Nanobody mutations against Emericella nidulans FK506-binding protein 2

The target is the FKBP-type PPIase domain of FK506-binding protein 2 from Emericella nidulans: GDTVKMHYRGTLAEDGSQFDASYDRGTPFKFKLGAGRVIKGWDEGLLDMCVGEKRTLTIPPEYGYGDRGIGPIPGGATLIFQTELLEIE

The starting nanobody, numbered sequentially like the target, is: QVQLQESGGGLVQPGGSLRLSCAASGSIENMDALGWYRQPPGKQREWVATISFQEGKYYADSVKGRFAISRDNAKNTVYLQMNDLKPEDTAVYYCNALKHDDESWGQGTQVTVSS

Structure prediction before any mutation:
Amino acid sequence: GDTVKMHYRGTLAEDGSQFDASYDRGTPFKFKLGAGRVIKGWDEGLLDMCVGEKRTLTIPPEYGYGDRGIGPIPGGATLIFQTELLEIE
Amino acid sequence: QVQLQESGGGLVQPGGSLRLSCAASGSIENMDALGWYRQPPGKQREWVATISFQEGKYYADSVKGRFAISRDNAKNTVYLQMNDLKPEDTAVYYCNALKHDDESWGQGTQVTVSS
């Protein structure tokens, strides 16, 4: 239930292409963990992180954007997120 | 599932602008993604723009630099600002919301770009 600030980089497992990165925007992403504010793979995969920890998540489509996708992310895509926890508020 | 209703379509001359709105029956704050798609006459539906839960904004190449997606969570509304419109932008525009496996579509709003 904690509010966290994180940097992340998202890539497609199939070809390694980057679809998003907080580093490119220069601003960490802030959200309440475990509260349904993010995709399922994030809410479950980021539990118990420590400040300063870097964690790589491999998210199957059922925990990500499913069979439909969201435009730049094709349906059925497995997502790789490299995450870094900066702060717990 | 939320219910989605688009508005703001119409007839506009080439080079003109329109702002589409998509009103949701419930909260859009926790959606995994919100987006706009379009179906040109006689063609299959195609992707136009997406805003993700991380506020990442993505556009089809054909509309980059001319269209801007945004959202207002307090009003449960998604917007598509369309500038420098071209006849090729003529289509029915659909709003879409995705939460896990739950997908919602609006009924569409017609945009016609013609002199």

All structures and changes in binding described here are computed, not measured.

The first candidate, D32→W in the binder's CDR1, is evaluated for binding, and the predicted call is unfavorable. The aspartate rests against target I39 and Y65. The tryptophan variant yields no reliable pose, so its contacts are unknown, though the indole may be too bulky here. The starting design remains the template.

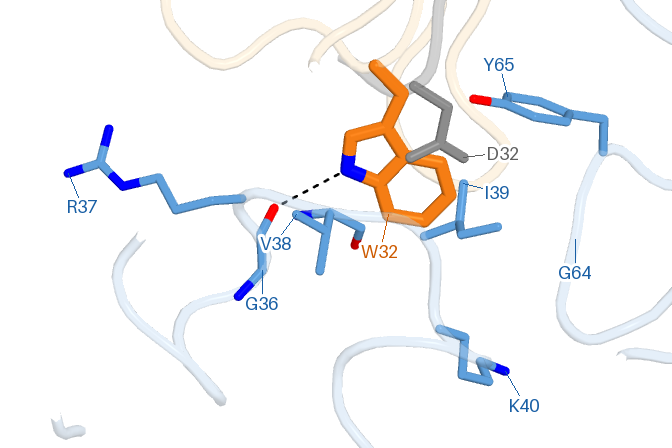
D32→W beside target I39 and Y65, with the old side chain gray, the new one orange and target residues blue. These views use one predicted model apiece and draw its polar contacts as dashes; the discussion ignores those that don't recur across predictions.

Y58→R, in CDR2, is classified by the prediction as affinity-reducing. The tyrosine hydrogen-bonds to target D20 and lies against D20 and P72. Arginine could in principle pair with the aspartate, but this complex cannot be modelled with confidence. Losing the ring against the proline is a possible cost.

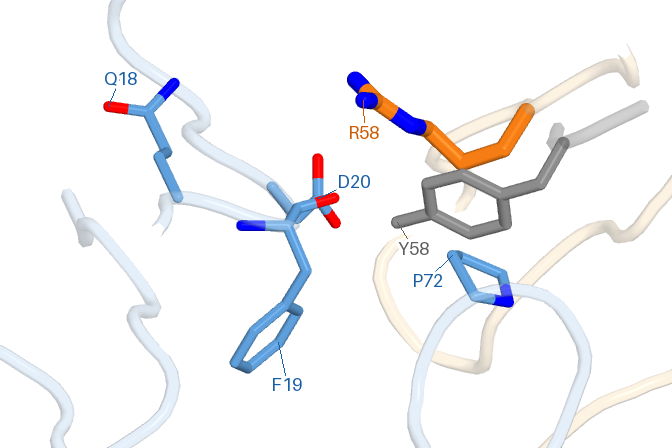
Y58→R with target F19, D20 and P72.

Relative to the template, L98→H in CDR3 is predicted to reduce binding. The leucine only grazes target Y65, R68, G69 and I70. With no dependable pose for the histidine variant, the contacts leave this loss unexplained.

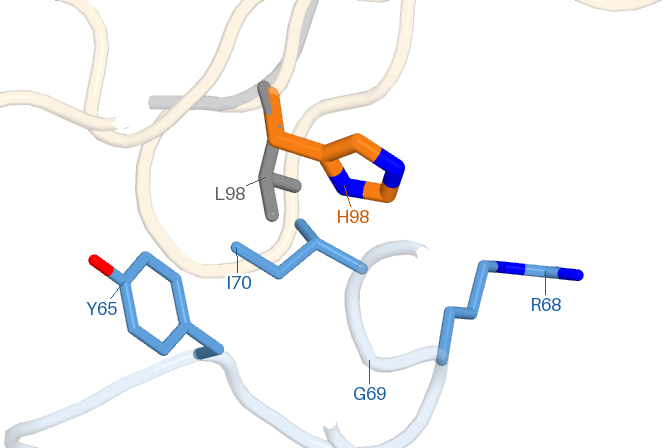
L98→H with target Y65, R68, G69 and I70.

Given Q54→P in CDR2, predicted binding drops. The glutamine sits against the target's aromatic Y8 and F29. The proline variant has no trustworthy pose. Proline restricts the backbone and removes its NH, so it may distort the loop that also carries binder F53.

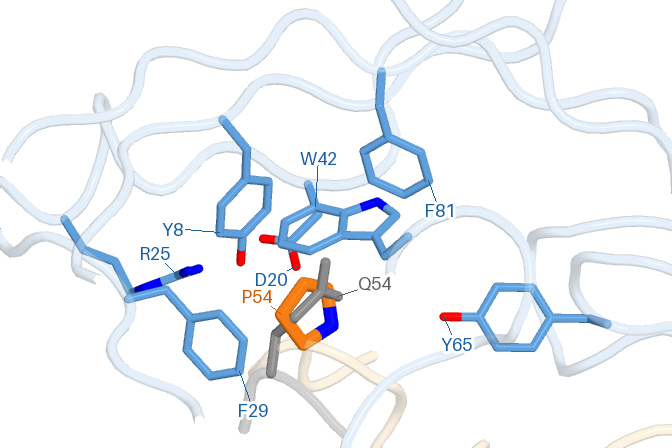
Q54→P with target Y8, F29 and W42.

With G56→K in CDR2, the modelled interaction benefits greatly. Glycine hardly reaches target D20 and R25, whereas lysine lies against D20. Added contact and a positive charge beside that acid plausibly outweigh both the nearby positive R25 and the loss of binder Y58's hydrogen bond to D20. This candidate becomes the template.

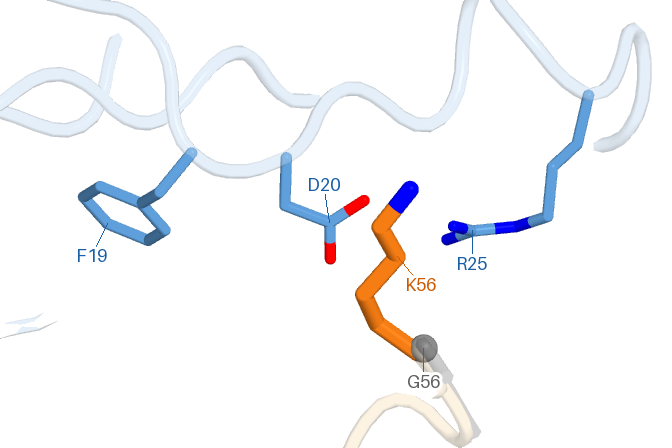
G56→K with target F19, D20 and R25.

When K56→I is introduced into the new template, predicted binding is weakened. Isoleucine touches target R25 and removes the like-charge pairing, but gives up the contact with D20. This suggests that reaching the acid matters more than avoiding the arginine, and lysine stays.

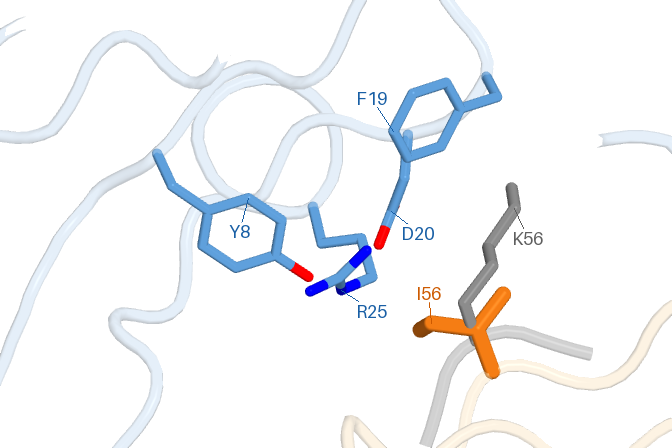
K56→I with target D20 and R25.

For Y58→F, the computed call is neutral. In this template the tyrosine hydrogen-bonds to the backbone of target F19 and contacts P72. Phenylalanine loses the bond but lies against both residues. The hydroxyl appears dispensable while the ring remains, consistent with the earlier arginine result. The template keeps tyrosine.

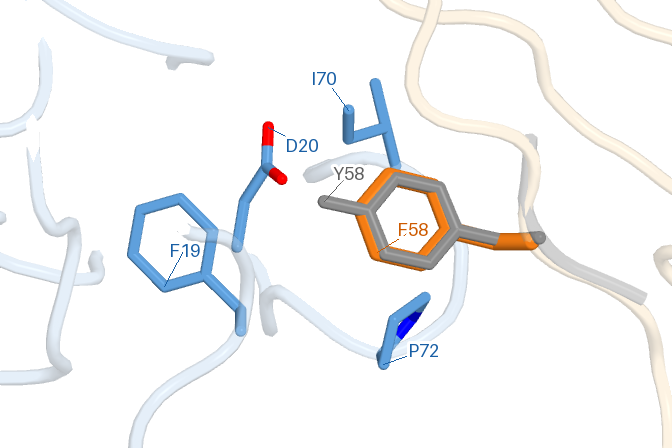
Y58→F with target F19 and P72.

L98→I is classified as affinity-reducing in the model. Leucine brushes target Y65, R68 and I70. Isoleucine settles against R68, and binder N96 loses its hydrogen bond to that arginine. Branching next to the backbone may disturb this arrangement. Neither replacement matches leucine, despite its light contacts.

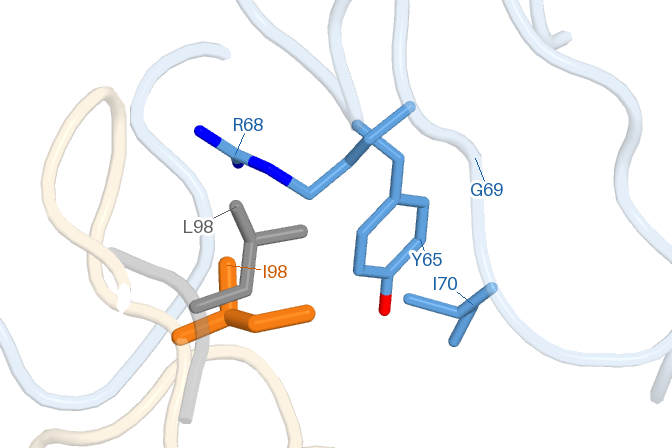
L98→I with target Y65, R68 and I70.

F53→I, in CDR2, is expected to reduce binding sharply. Phenylalanine occupies a hydrophobic pocket formed by target F29, V38, I39, W42 and Y65. Isoleucine keeps only V38 and picks up R37, apparently too short to reach the aromatic lining.

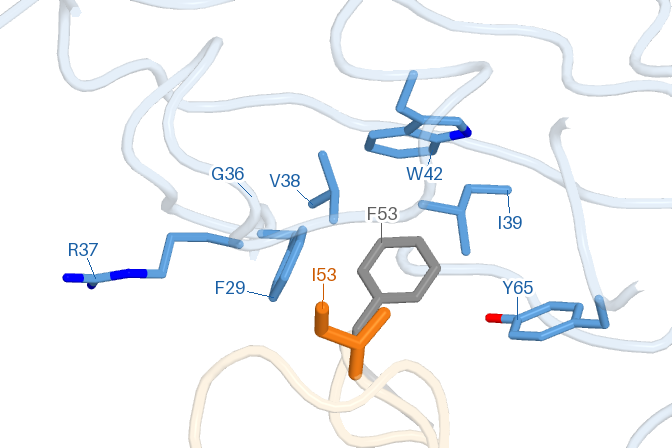
F53→I with target F29, R37, V38, I39, W42 and Y65.

Given F53→L, predicted binding drops steeply. Leucine likewise reaches only target R37 and V38. Binder D32, T50 and H100 also lose their respective contacts with target I39, I70 and K40. Hydrophobicity alone seems insufficient, and the ring may help seat the rest of the nanobody.

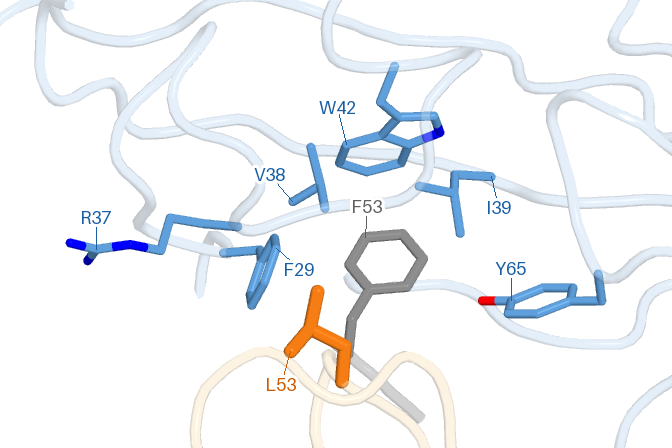
F53→L with target R37, V38, I39, W42 and Y65.

With Q54→E, the computed interaction suffers. Glutamate keeps the contacts with target Y8 and F29 but brings a negative charge close to D20. Since the shape hardly changes, the likely costs are repulsion and the placement of a charge among aromatic rings.

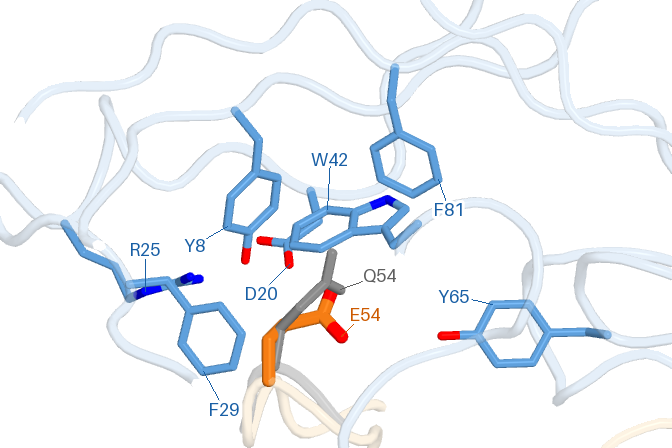
Q54→E with target Y8, D20 and F29.

When Q54→L is introduced, predicted binding is improved. Leucine retains target Y8 and F29, adds W42 and F81, and forms a hydrogen bond to R25 through its backbone. Binder F53 loses contact with F29. A nonpolar side chain probably suits this aromatic cluster better than an amide or an acid. The mutation joins K56 in the template.

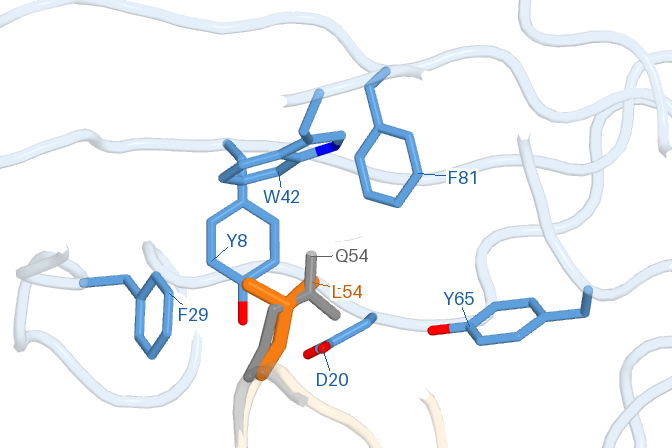
Q54→L with target Y8, F29, W42 and F81.

For F53→Y, the predicted call is strongly unfavorable. Tyrosine still contacts target V38, I39 and Y65, but a hydrogen bond to W42 replaces the packing against it, and binder L98 loses contact with Y65. The pocket seems to accommodate the hydroxyl poorly, even with a bonding partner available. Phenylalanine is retained.

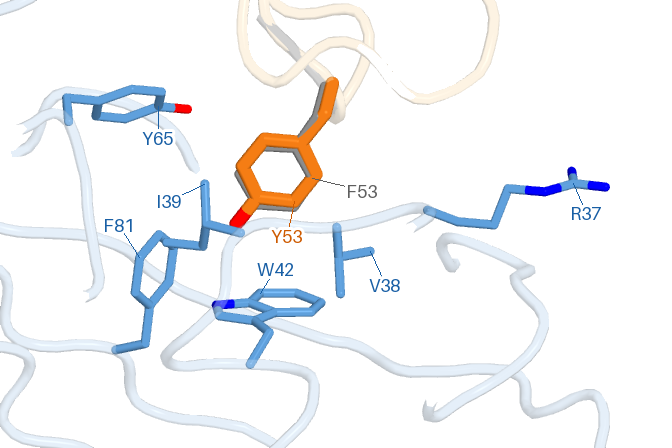
F53→Y with target V38, I39, W42 and Y65.

T50→N, in CDR2, is classified by the prediction as affinity-neutral. Both residues contact target I70, and asparagine adds a hydrogen bond to the G71 backbone. Binder Y58 gains contacts with I70 and G71, while binder W47 loses P72. These changes along the target loop may cancel, and threonine stays.

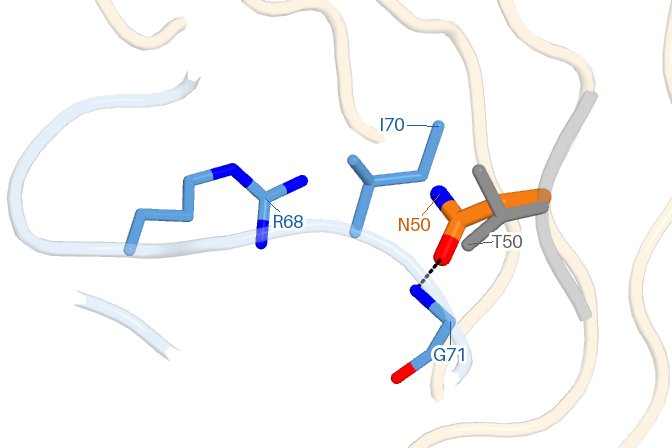
T50→N with target I70 and G71.

Relative to the template, L54→I is predicted to reduce binding by a wide margin. Isoleucine keeps target Y8, F29 and W42, but the contact with F81 and the backbone hydrogen bond to R25 disappear. The two residues are isomers, so shape is the likely cause: leucine branches farther out, where it can reach F81.

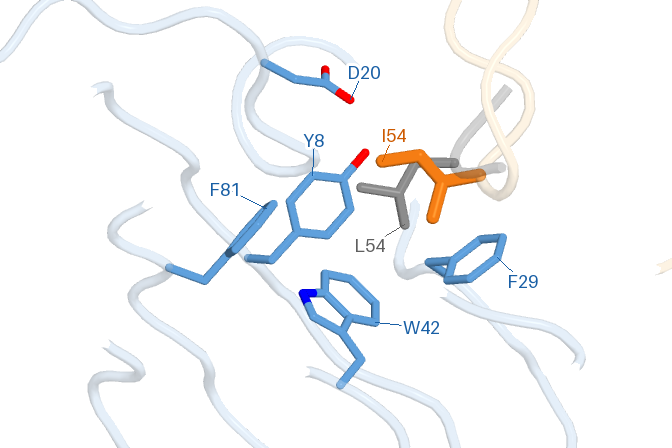
L54→I with target Y8, F29, W42 and F81.

Given E29→Y in CDR1, modelled binding stays level. Glutamate forms a salt bridge with target R37 in the starting design but only skims it in this template. Tyrosine lies against R37, and binder T50 gains a hydrogen bond to the target's I70 backbone. Position 29 appears tolerant, and the mutation is not carried forward.

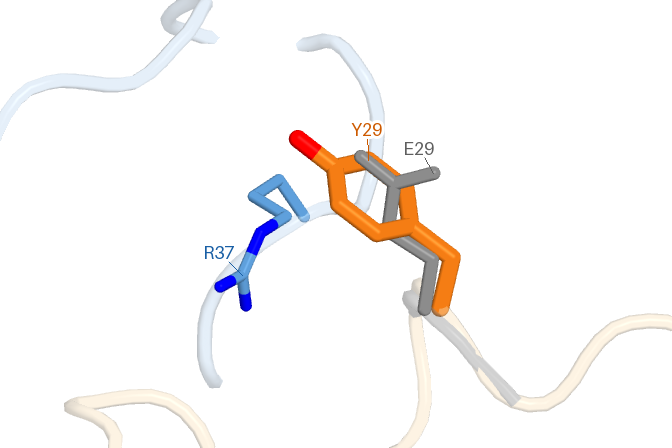
E29→Y with target R37.

With N96→R in CDR3, the predicted interaction benefits. Asparagine hydrogen-bonds to target R68, whereas arginine lies against R68 and hydrogen-bonds to the G69 backbone. Binder T50 gains a bond to the I70 backbone and binder H100 gains contact with I39, while framework Y37 loses its bond to R68. The new contacts evidently outweigh the adjacent positive charges, perhaps helped by binder E103, which forms a salt bridge with R68. This candidate becomes the template.

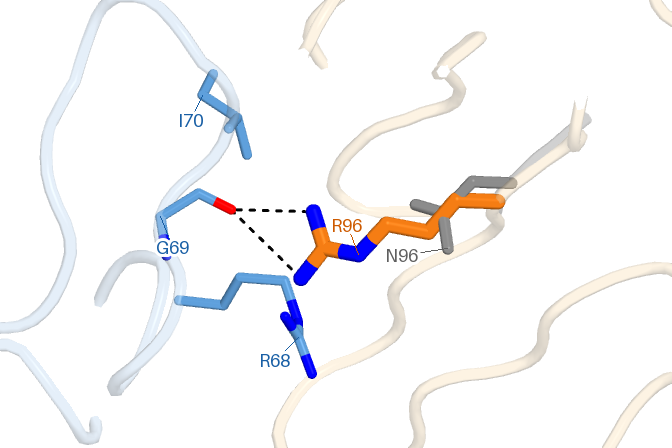
N96→R with target R68, G69 and I70.

The best design overall carries Q54→L, G56→K and N96→R. It has a confidently modelled interface and is predicted to bind far better than the starting nanobody.

Its sequence is: QVQLQESGGGLVQPGGSLRLSCAASGSIENMDALGWYRQPPGKQREWVATISFLEKKYYADSVKGRFAISRDNAKNTVYLQMNDLKPEDTAVYYCRALKHDDESWGQGTQVTVSS

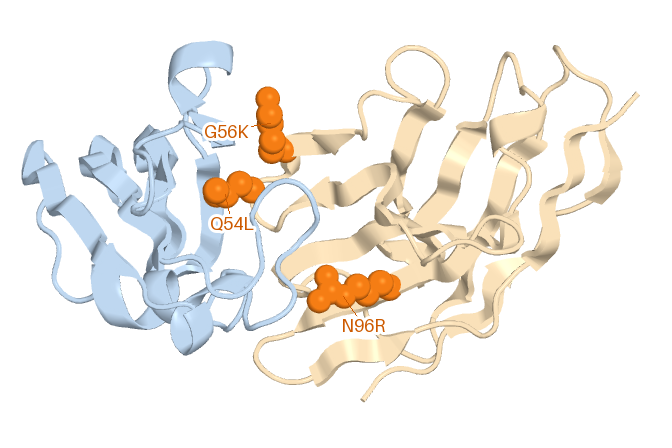
The final complex, with the target pale blue, the binder pale orange and the side chains that differ from the start as orange spheres.

The predictions favor a binder that fills the target's aromatic pocket with two closely fitted nonpolar side chains. Binder position 53 calls for phenylalanine against V38, I39, W42 and Y65, and position 54 for leucine against Y8, F29, W42 and F81. Around that core, they favor lysine at 56 beside target D20, an aromatic ring at 58 against F19 and P72, and arginine at 96 reaching the G69 backbone. Binder D32 and L98 are best kept, while positions 29 and 50 tolerate the alternatives tried. Binder N30, W47, K99, H100 and E103 also contact the target, but their contributions are untested.

The predictions disfavor aliphatic residues or an added hydroxyl at 53, and proline, negative charge or isoleucine at 54. They also disfavor tryptophan at 32, isoleucine at 56, arginine at 58, and histidine or isoleucine at 98. A nearby like charge need not rule out a mutation, since both favored basic residues sit close to target arginines while making contacts of their own.